User: Here are a HicA-family addiction module toxin from Enterobacterales and a nanobody designed against it.

Target: MFLKKLTPLKYDEVIRGLKKMGFEIKPKTGTSHEQWVLKNSKGKWVVTVDKHHAPFSRDLIKSMAKQAGLKDRHFHALCRGDATLEDIGFQIIS

Starting binder: QLQLVESGGGLVQAGGSLRLSCTASGFGGVMGWFRQGPGKEREFVASIRTSGGFTNYADSVKGRFTISRDNAKNTLYLQMNSLKSEDTAVYYCAATRYNPPFILTNPLAYDYWGKGTRVTVSS

Co-folded model of the target and the binder:
């Protein structure tokens, strides 16, 4: 796949993606990094976002994707708005 | 590295039972069964998380099919009871190493696939 490149993500793009996935921001403790939490019947996921590192490069995108339990390209596509949860085969757990 | 090999398919009368097996060498994440009937798209049947054992089923099979995993044998099972002619399909074992906070009902969510095993339900 010569064409799959993880272009940098802006802070707002990452937040948009996390909200689409169902993550909610944890109340701040006075630090610059944010914790975005998703908890359901199958577990708990925490994505750490440090807005001072935006735009986020490939390594930071891969790190956040891993924390979200996703392939890097799925996380990136959701954040960019290139895909919906349905497009990549995900159904929210209620 | 992950290899998936299905077995247990065959011909069975409506109302009967079959158990499908899928040998999966070494892996965590989510595993599932999909099926493809004549002239149809591949559709979700069931999934299980290897950690925690949480399961999900397509509405059409709830109460009749049971997905399970024997972690010691690295084997995924699908117990199919009360079989109907509409259950006739090639059944595929699927897996991904990722553990997303979602139900993975679309084939695109899975990275590894077996070759399939045919189930034919005669009336």
């Amino acid at each position: 796949m010569f064409l799959k490149k993880l272009t940098p993500l802006k802070y707002d793009e990452v937040i948009r993606g996390l909200k689409k996935m169902g993550f909610e921001i944890k109340p701040k403790t006075g630090t610059s990094h944010e914790q975005w939490v998703l908890k359901n019947s199958k577990g708990k996921w925490v994505v750490t976002v440090d807005k001072h590192h935006a735009p986020f490069s490939r390594d930071l995108i891969k790190s956040m994707a891993k924390q979200a339990g996703l392939k890097d390209r799925h996380f990136h596509a959701l954040c960019r708005g290139d895909a919906t949860l349905e497009d990549i085969g995900f159904q929210i757990i209620s | 590295q992950l290899q998936l090999v299905e077995s247990g398919g065959g011909l069975v009368q409506a109302g009967g039972s079959l158990r499908l097996s899928c040998t999966a060498s070494g892996f965590g994440g989510v595993m599932g069964w999909f099926r493809q009937g004549p002239g149809k798209e591949r559709e979700f049947v069931a999934s299980i998380r290897t950690s925690g054992g949480f399961t999900n089923y397509a509405d059409s099979v709830k109460g009749r099919f049971t997905i399970s995993r024997d972690n010691a044998k690295n084997t995924l099972y699908l117990q199919m009871n009360s079989l109907k002619s509409e259950d006739t399909a090639v059944y595929y074992c699927a897996a991904t190493r990722y553990n997303p906070p979602f139900i993975l009902t679309n084939p695109l969510a899975y990275d590894y696939w077996g070759k399939g095993t045919r189930v034919t339900v005669s009336s």

How does the binder sit?

Advisor: All structures and binding effects here are computed, and would take experiments to confirm. Numbering runs sequentially along each chain, with no antibody scheme.

The binder mainly uses its CDR3 loop. Its P100 through L104 lie against a largely hydrophobic target surface including M21, L38, W45, L70 and F90. Binder Y98 and D111 meet target K71, while binder R49 and F54 touch target K42.

User: Is there any binding benefit from F102L?

Advisor: F102 nestles among target M21, L70, L85, F90, Q91 and I92. The mutation is a large predicted liability, with no reliable placement for the binder. Leucine probably underfills this pocket.

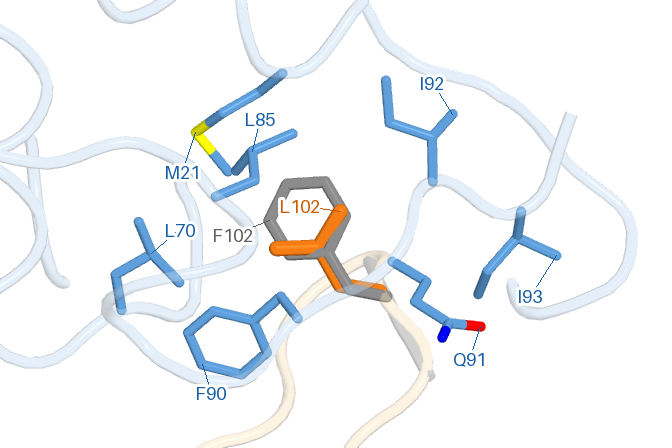
F102L near target M21, L85 and F90, with the old side chain gray, the new one orange and target residues blue. These views use one predicted model apiece and draw its polar contacts as dashes; only those that persist from model to model count as bonds in the text.

User: Does P101F impair binding?

Advisor: P101 rests on target L38 and W45, its backbone hydrogen-bonding to N40. Yes, predicted binding is severely impaired. No convincing pose emerges, perhaps because the loop needs proline's compact, rigid ring.

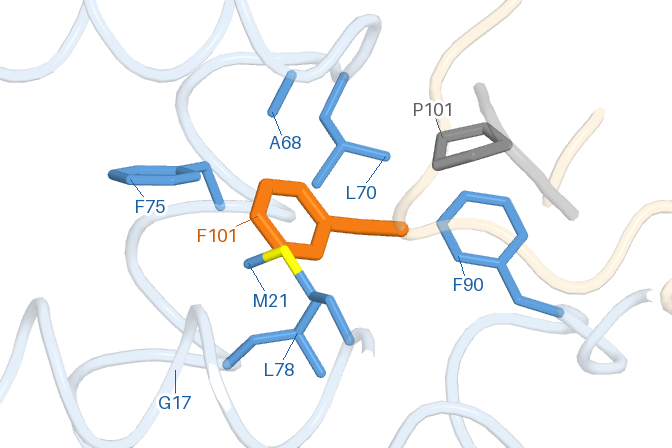
P101F laid onto the earlier design's pose, near target M21, A68 and L70.

User: I claim Y98A binds better than the current lead. Agree or disagree?

Advisor: Y98 lies against target L70 and K71. I disagree; predicted binding is far worse. The pose becomes uncertain, and alanine may be too short to reach those residues.

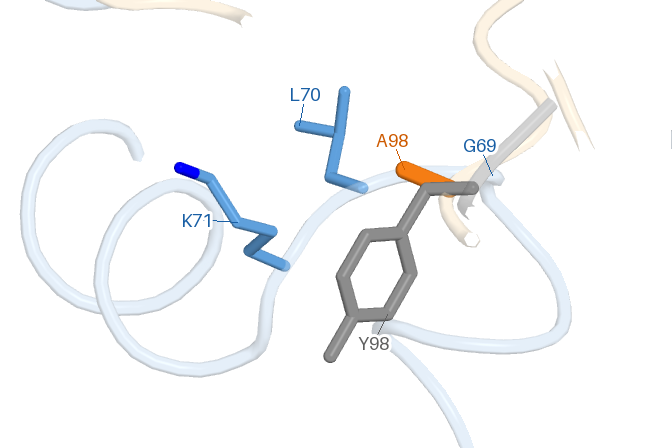
Y98A beside target G69, L70 and K71.

User: Does N99Y raise, lower or preserve binding?

Advisor: N99's backbone hydrogen-bonds to target W45. The mutation sharply lowers predicted binding, leaving no dependable pose. A backbone contact doesn't explain that, though tyrosine could crowd the loop.

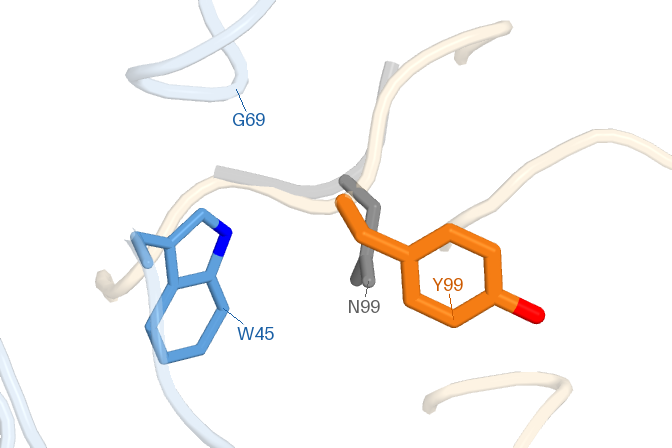
N99Y near target W45 and G69.

User: With A109L, does the binder hold on any differently?

Advisor: A109 touches target F90. Not really; the modelled hold is similar. Leucine adds target G89, while binder F102 loses target L70, possibly an even trade. The starting design remains the current lead.

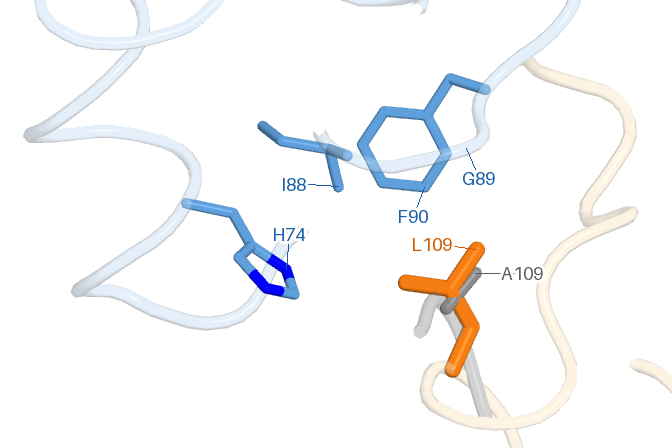
A109L near target I88, G89 and F90.

User: Any benefit from I103L?

Advisor: I103 shares a backbone hydrogen bond with target Q91 and touches I93. Yes, a large predicted benefit makes this the current lead. Leucine keeps those contacts and also packs against Q91, perhaps because branching farther from the backbone fits better.

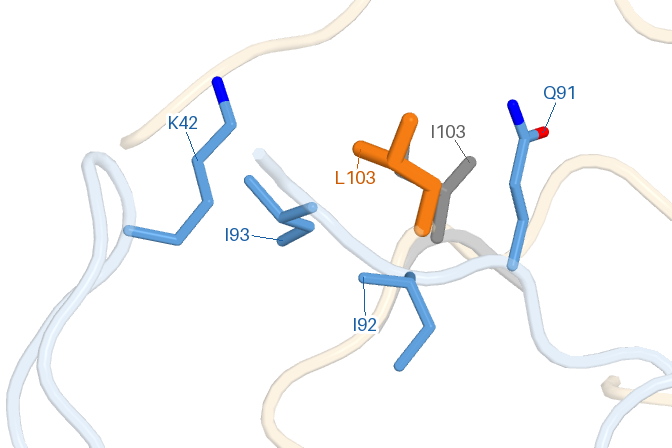
I103L beside target Q91 and I93.

User: Does D111Q impair binding?

Advisor: D111 forms a salt bridge with target K71. Yes, computed binding suffers badly. The binder has no trustworthy pose, suggesting that a neutral amide cannot replace the charge pairing.

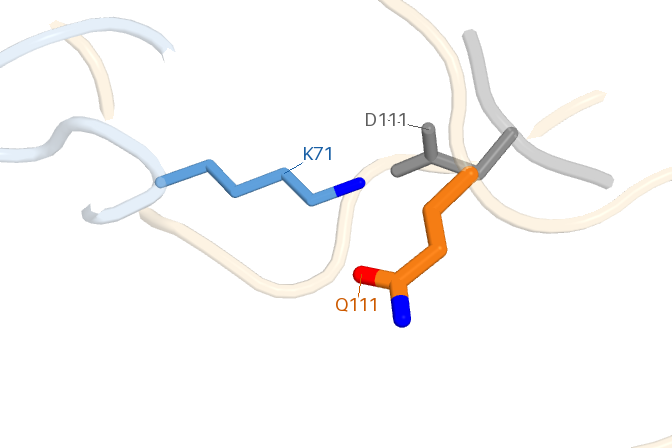
D111Q beside target K71.

User: Suppose I say T105V beats the current lead. Do you agree?

Advisor: T105 hydrogen-bonds to target Q91. I disagree; it's predicted to be about equal, so threonine stays. Valine only grazes target G89 and Q91, suggesting the hydroxyl contributes little.

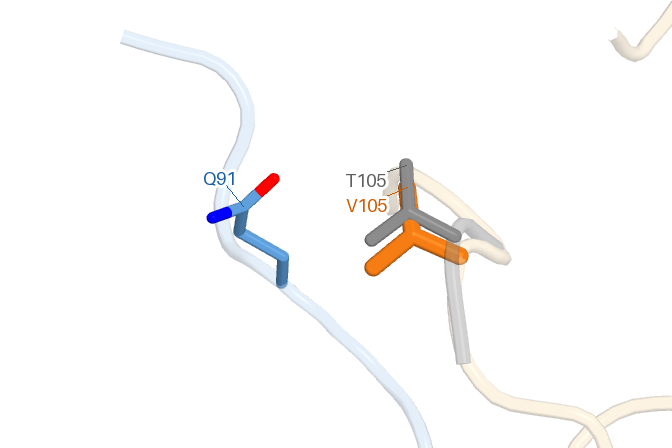
T105V beside target Q91.

User: Tell me whether P100N raises, lowers or preserves binding.

Advisor: P100 sits against target F90. The mutation greatly lowers expected binding, and no clear pose emerges. Flexible, polar asparagine may sacrifice both loop shape and hydrophobic contact.

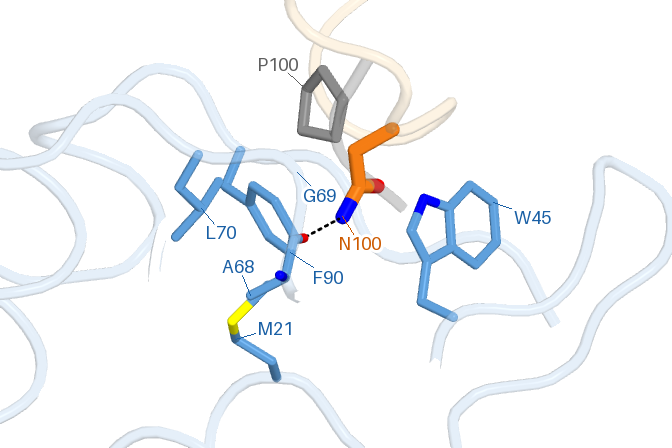
P100N near target G69, L70 and F90.

User: If we swap in R49V, does the hold change?

Advisor: R49 leans on target K42. Yes, the binder is predicted to hold on better, so R49V joins I103L in the current lead. Valine still touches K42, which gains hydrogen bonds from binder N99 and the P100 backbone. Binder P101 also reaches target F23. Removing a neighboring positive charge may let the lysine settle against the loop.

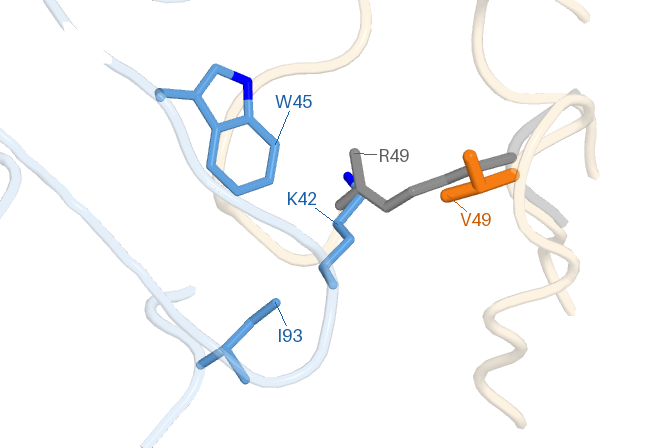
R49V near target K42, W45 and I93.

User: Does Y98Q bring any benefit?

Advisor: Y98 now touches target G69, L70 and K71. Neither benefit nor harm is predicted, so tyrosine stays. Glutamine keeps target L70 and K71, hydrogen-bonding to K71's backbone and H74, while binder N99 gains a backbone bond to target G69. Given alanine's result, reach seems more important than aromaticity.

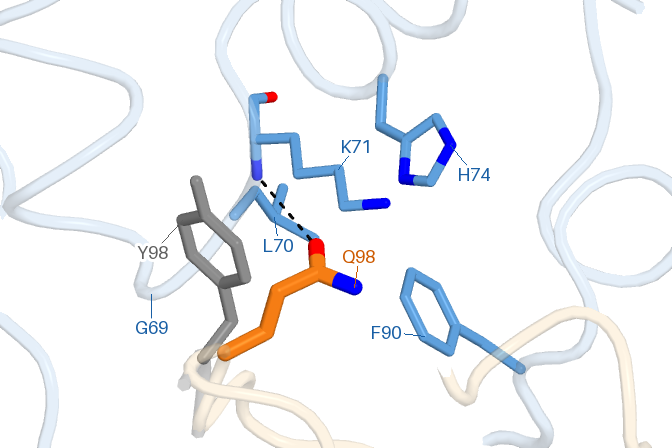
Y98Q near target L70, K71 and H74.

User: Is binding impaired by P101I?

Advisor: P101 contacts target F23, L38 and W45, with its backbone bonded to N40. Yes, modelled binding is much weaker. As with phenylalanine, no credible pose appears, so hydrophobicity alone seems unable to replace proline's shape.

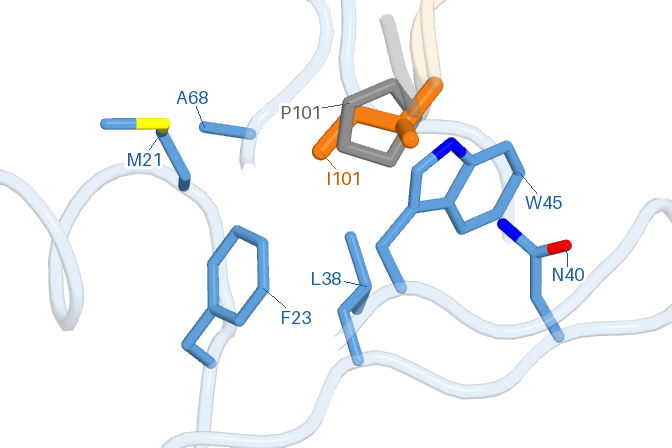
P101I among target F23, L38, N40 and W45.

User: My claim for this step is that L103V binds better. Agree?

Advisor: L103 packs against target Q91 and I93. I disagree; it's predicted to bind worse. Valine keeps I93 and the backbone bond to Q91 but loses the Q91 packing, and binder P101 loses target F23. Like isoleucine, valine branches near the backbone, which may fit poorly here.

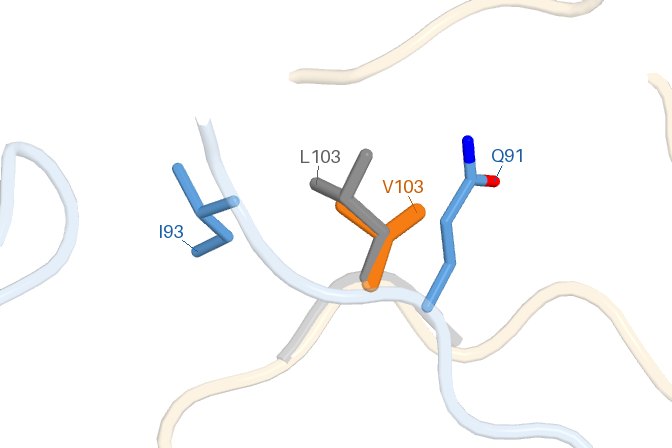
L103V beside target Q91 and I93.

User: Is binding raised, lowered or preserved by F54Q?

Advisor: F54 rests against target S41 and K42. Predicted binding is preserved, and phenylalanine stays. Glutamine touches K42 and hydrogen-bonds to its backbone, plausibly compensating for the ring.

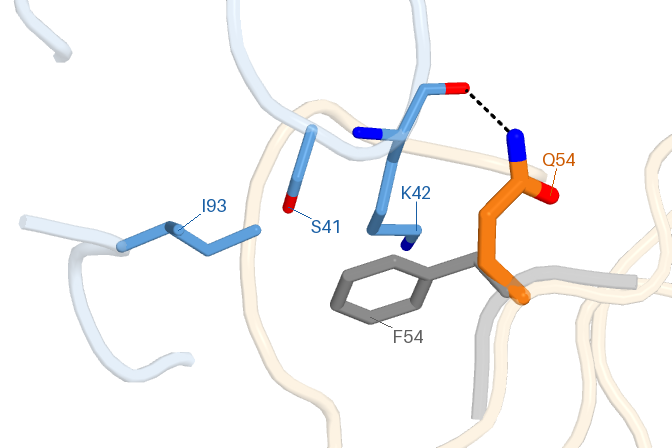
F54Q near target S41 and K42.

User: Does the binder grip differently with N106G?

Advisor: N106 touches target G89. Yes, the predicted grip improves, and N106G joins the current lead. Glycine forms a backbone-to-backbone hydrogen bond with G89, as binder N99 does with target G69. Binder T105 and L108 gain packing against target Q91 and I88, respectively. Glycine's conformational freedom probably lets the loop sit closer.

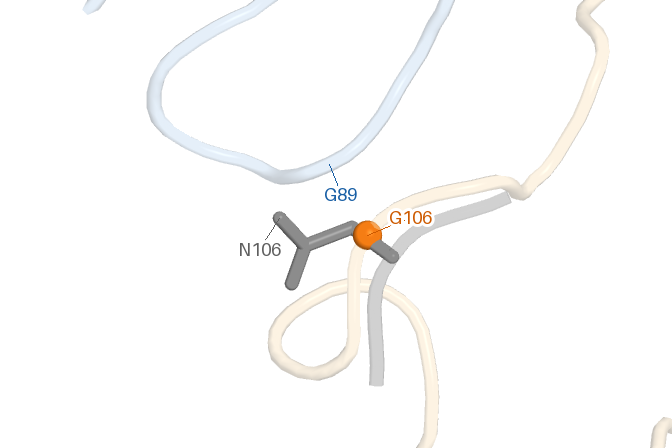
N106G beside target G89.

User: Is anything gained from A109W?

Advisor: A109 now touches target G89 and F90 and shares a backbone bond with I88. Nothing is; it's a major predicted liability. Tryptophan touches target L70, K71, H74, I88 and F90, but that backbone bond disappears. Binder N99, P100 and L108 also lose contacts with target G69, F90 and I88, respectively. The bulky ring likely props the loop away.

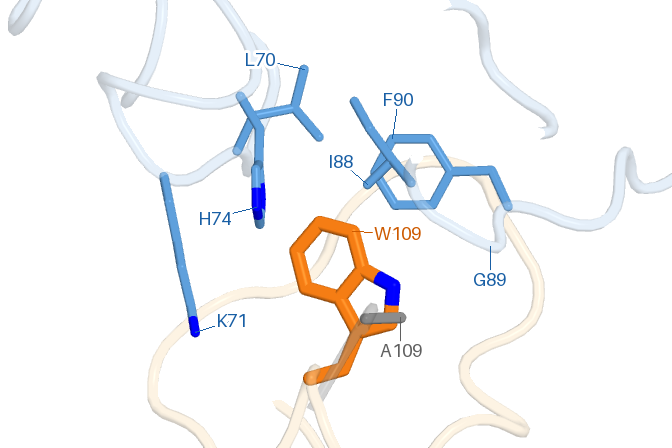
A109W among target L70, H74, I88 and F90.

User: Does F102R weaken binding?

Advisor: F102 sits among target M21, L70, L85, F90 and I92, its backbone bonded to K42. Yes, predicted binding drops steeply. On the target, arginine hydrogen-bonds to M21's backbone and reaches I93, but loses L70 and L85. Binder V49, N99 and P100 lose contacts too. A charge probably suits this greasy pocket poorly.

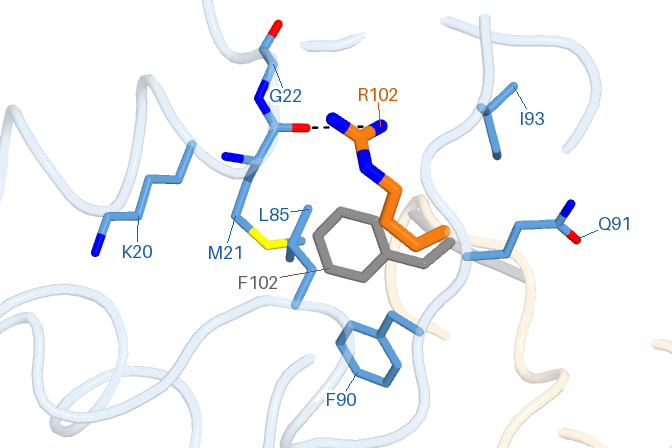
F102R near target M21, L85, F90 and I93.

User: Would you agree that F102I outperforms the current lead?

Advisor: F102 fills that same pocket, reaching target M21 and L85. I disagree; computed binding is far worse. Isoleucine retains only target F90 and the backbone bond to K42, while binder N99 and T105 lose contacts. Like leucine, it seems too small to replace the ring.

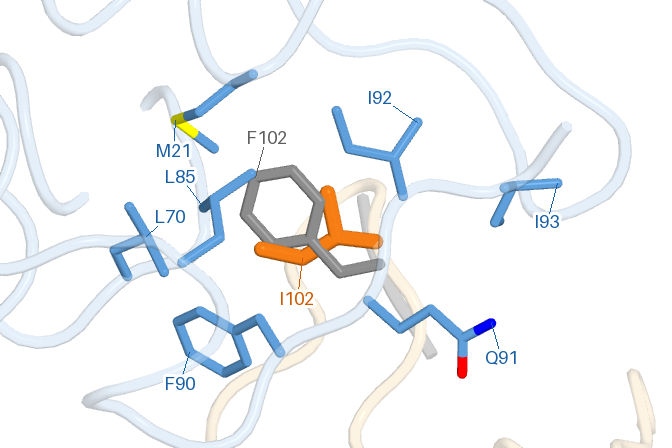
F102I among target M21, L70, L85 and F90.

User: Which design ranks highest, and what does this target want?

Advisor: The variant carrying R49V, I103L and N106G is predicted to bind far better than the start, with a confidently modelled interface.

Its sequence: QLQLVESGGGLVQAGGSLRLSCTASGFGGVMGWFRQGPGKEREFVASIVTSGGFTNYADSVKGRFTISRDNAKNTLYLQMNSLKSEDTAVYYCAATRYNPPFLLTGPLAYDYWGKGTRVTVSS

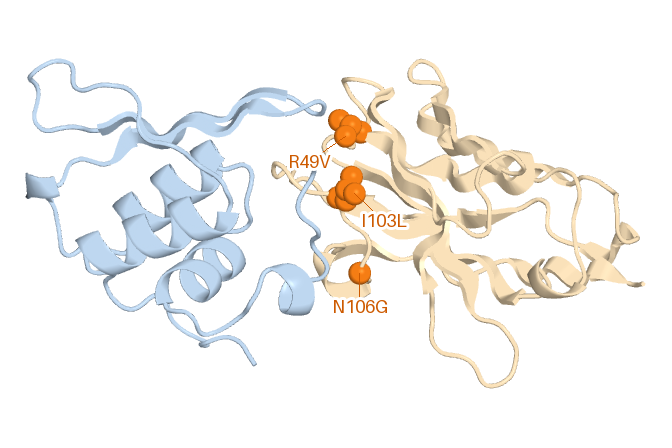
The whole complex, with the target pale blue, the binder pale orange and the changes R49V, I103L and N106G as orange spheres.

The predictions favor a binder loop with prolines at 100 and 101 and phenylalanine at 102, filling the target's hydrophobic pocket. They favor leucine at 103 and glycine at 106, with the loop's backbone bonding along target I88 to Q91. Target K71 is best served by acidic binder D111, and target K42 by a small, uncharged residue at binder position 49. Binder 98 appears to need reach, and 99 does better as asparagine than tyrosine, while 54 tolerates glutamine and 105 valine.

On the binder, the predictions argue against replacing either proline, shrinking or charging 102, branching near the backbone at 103, neutralizing 111, or enlarging 109 as far as tryptophan.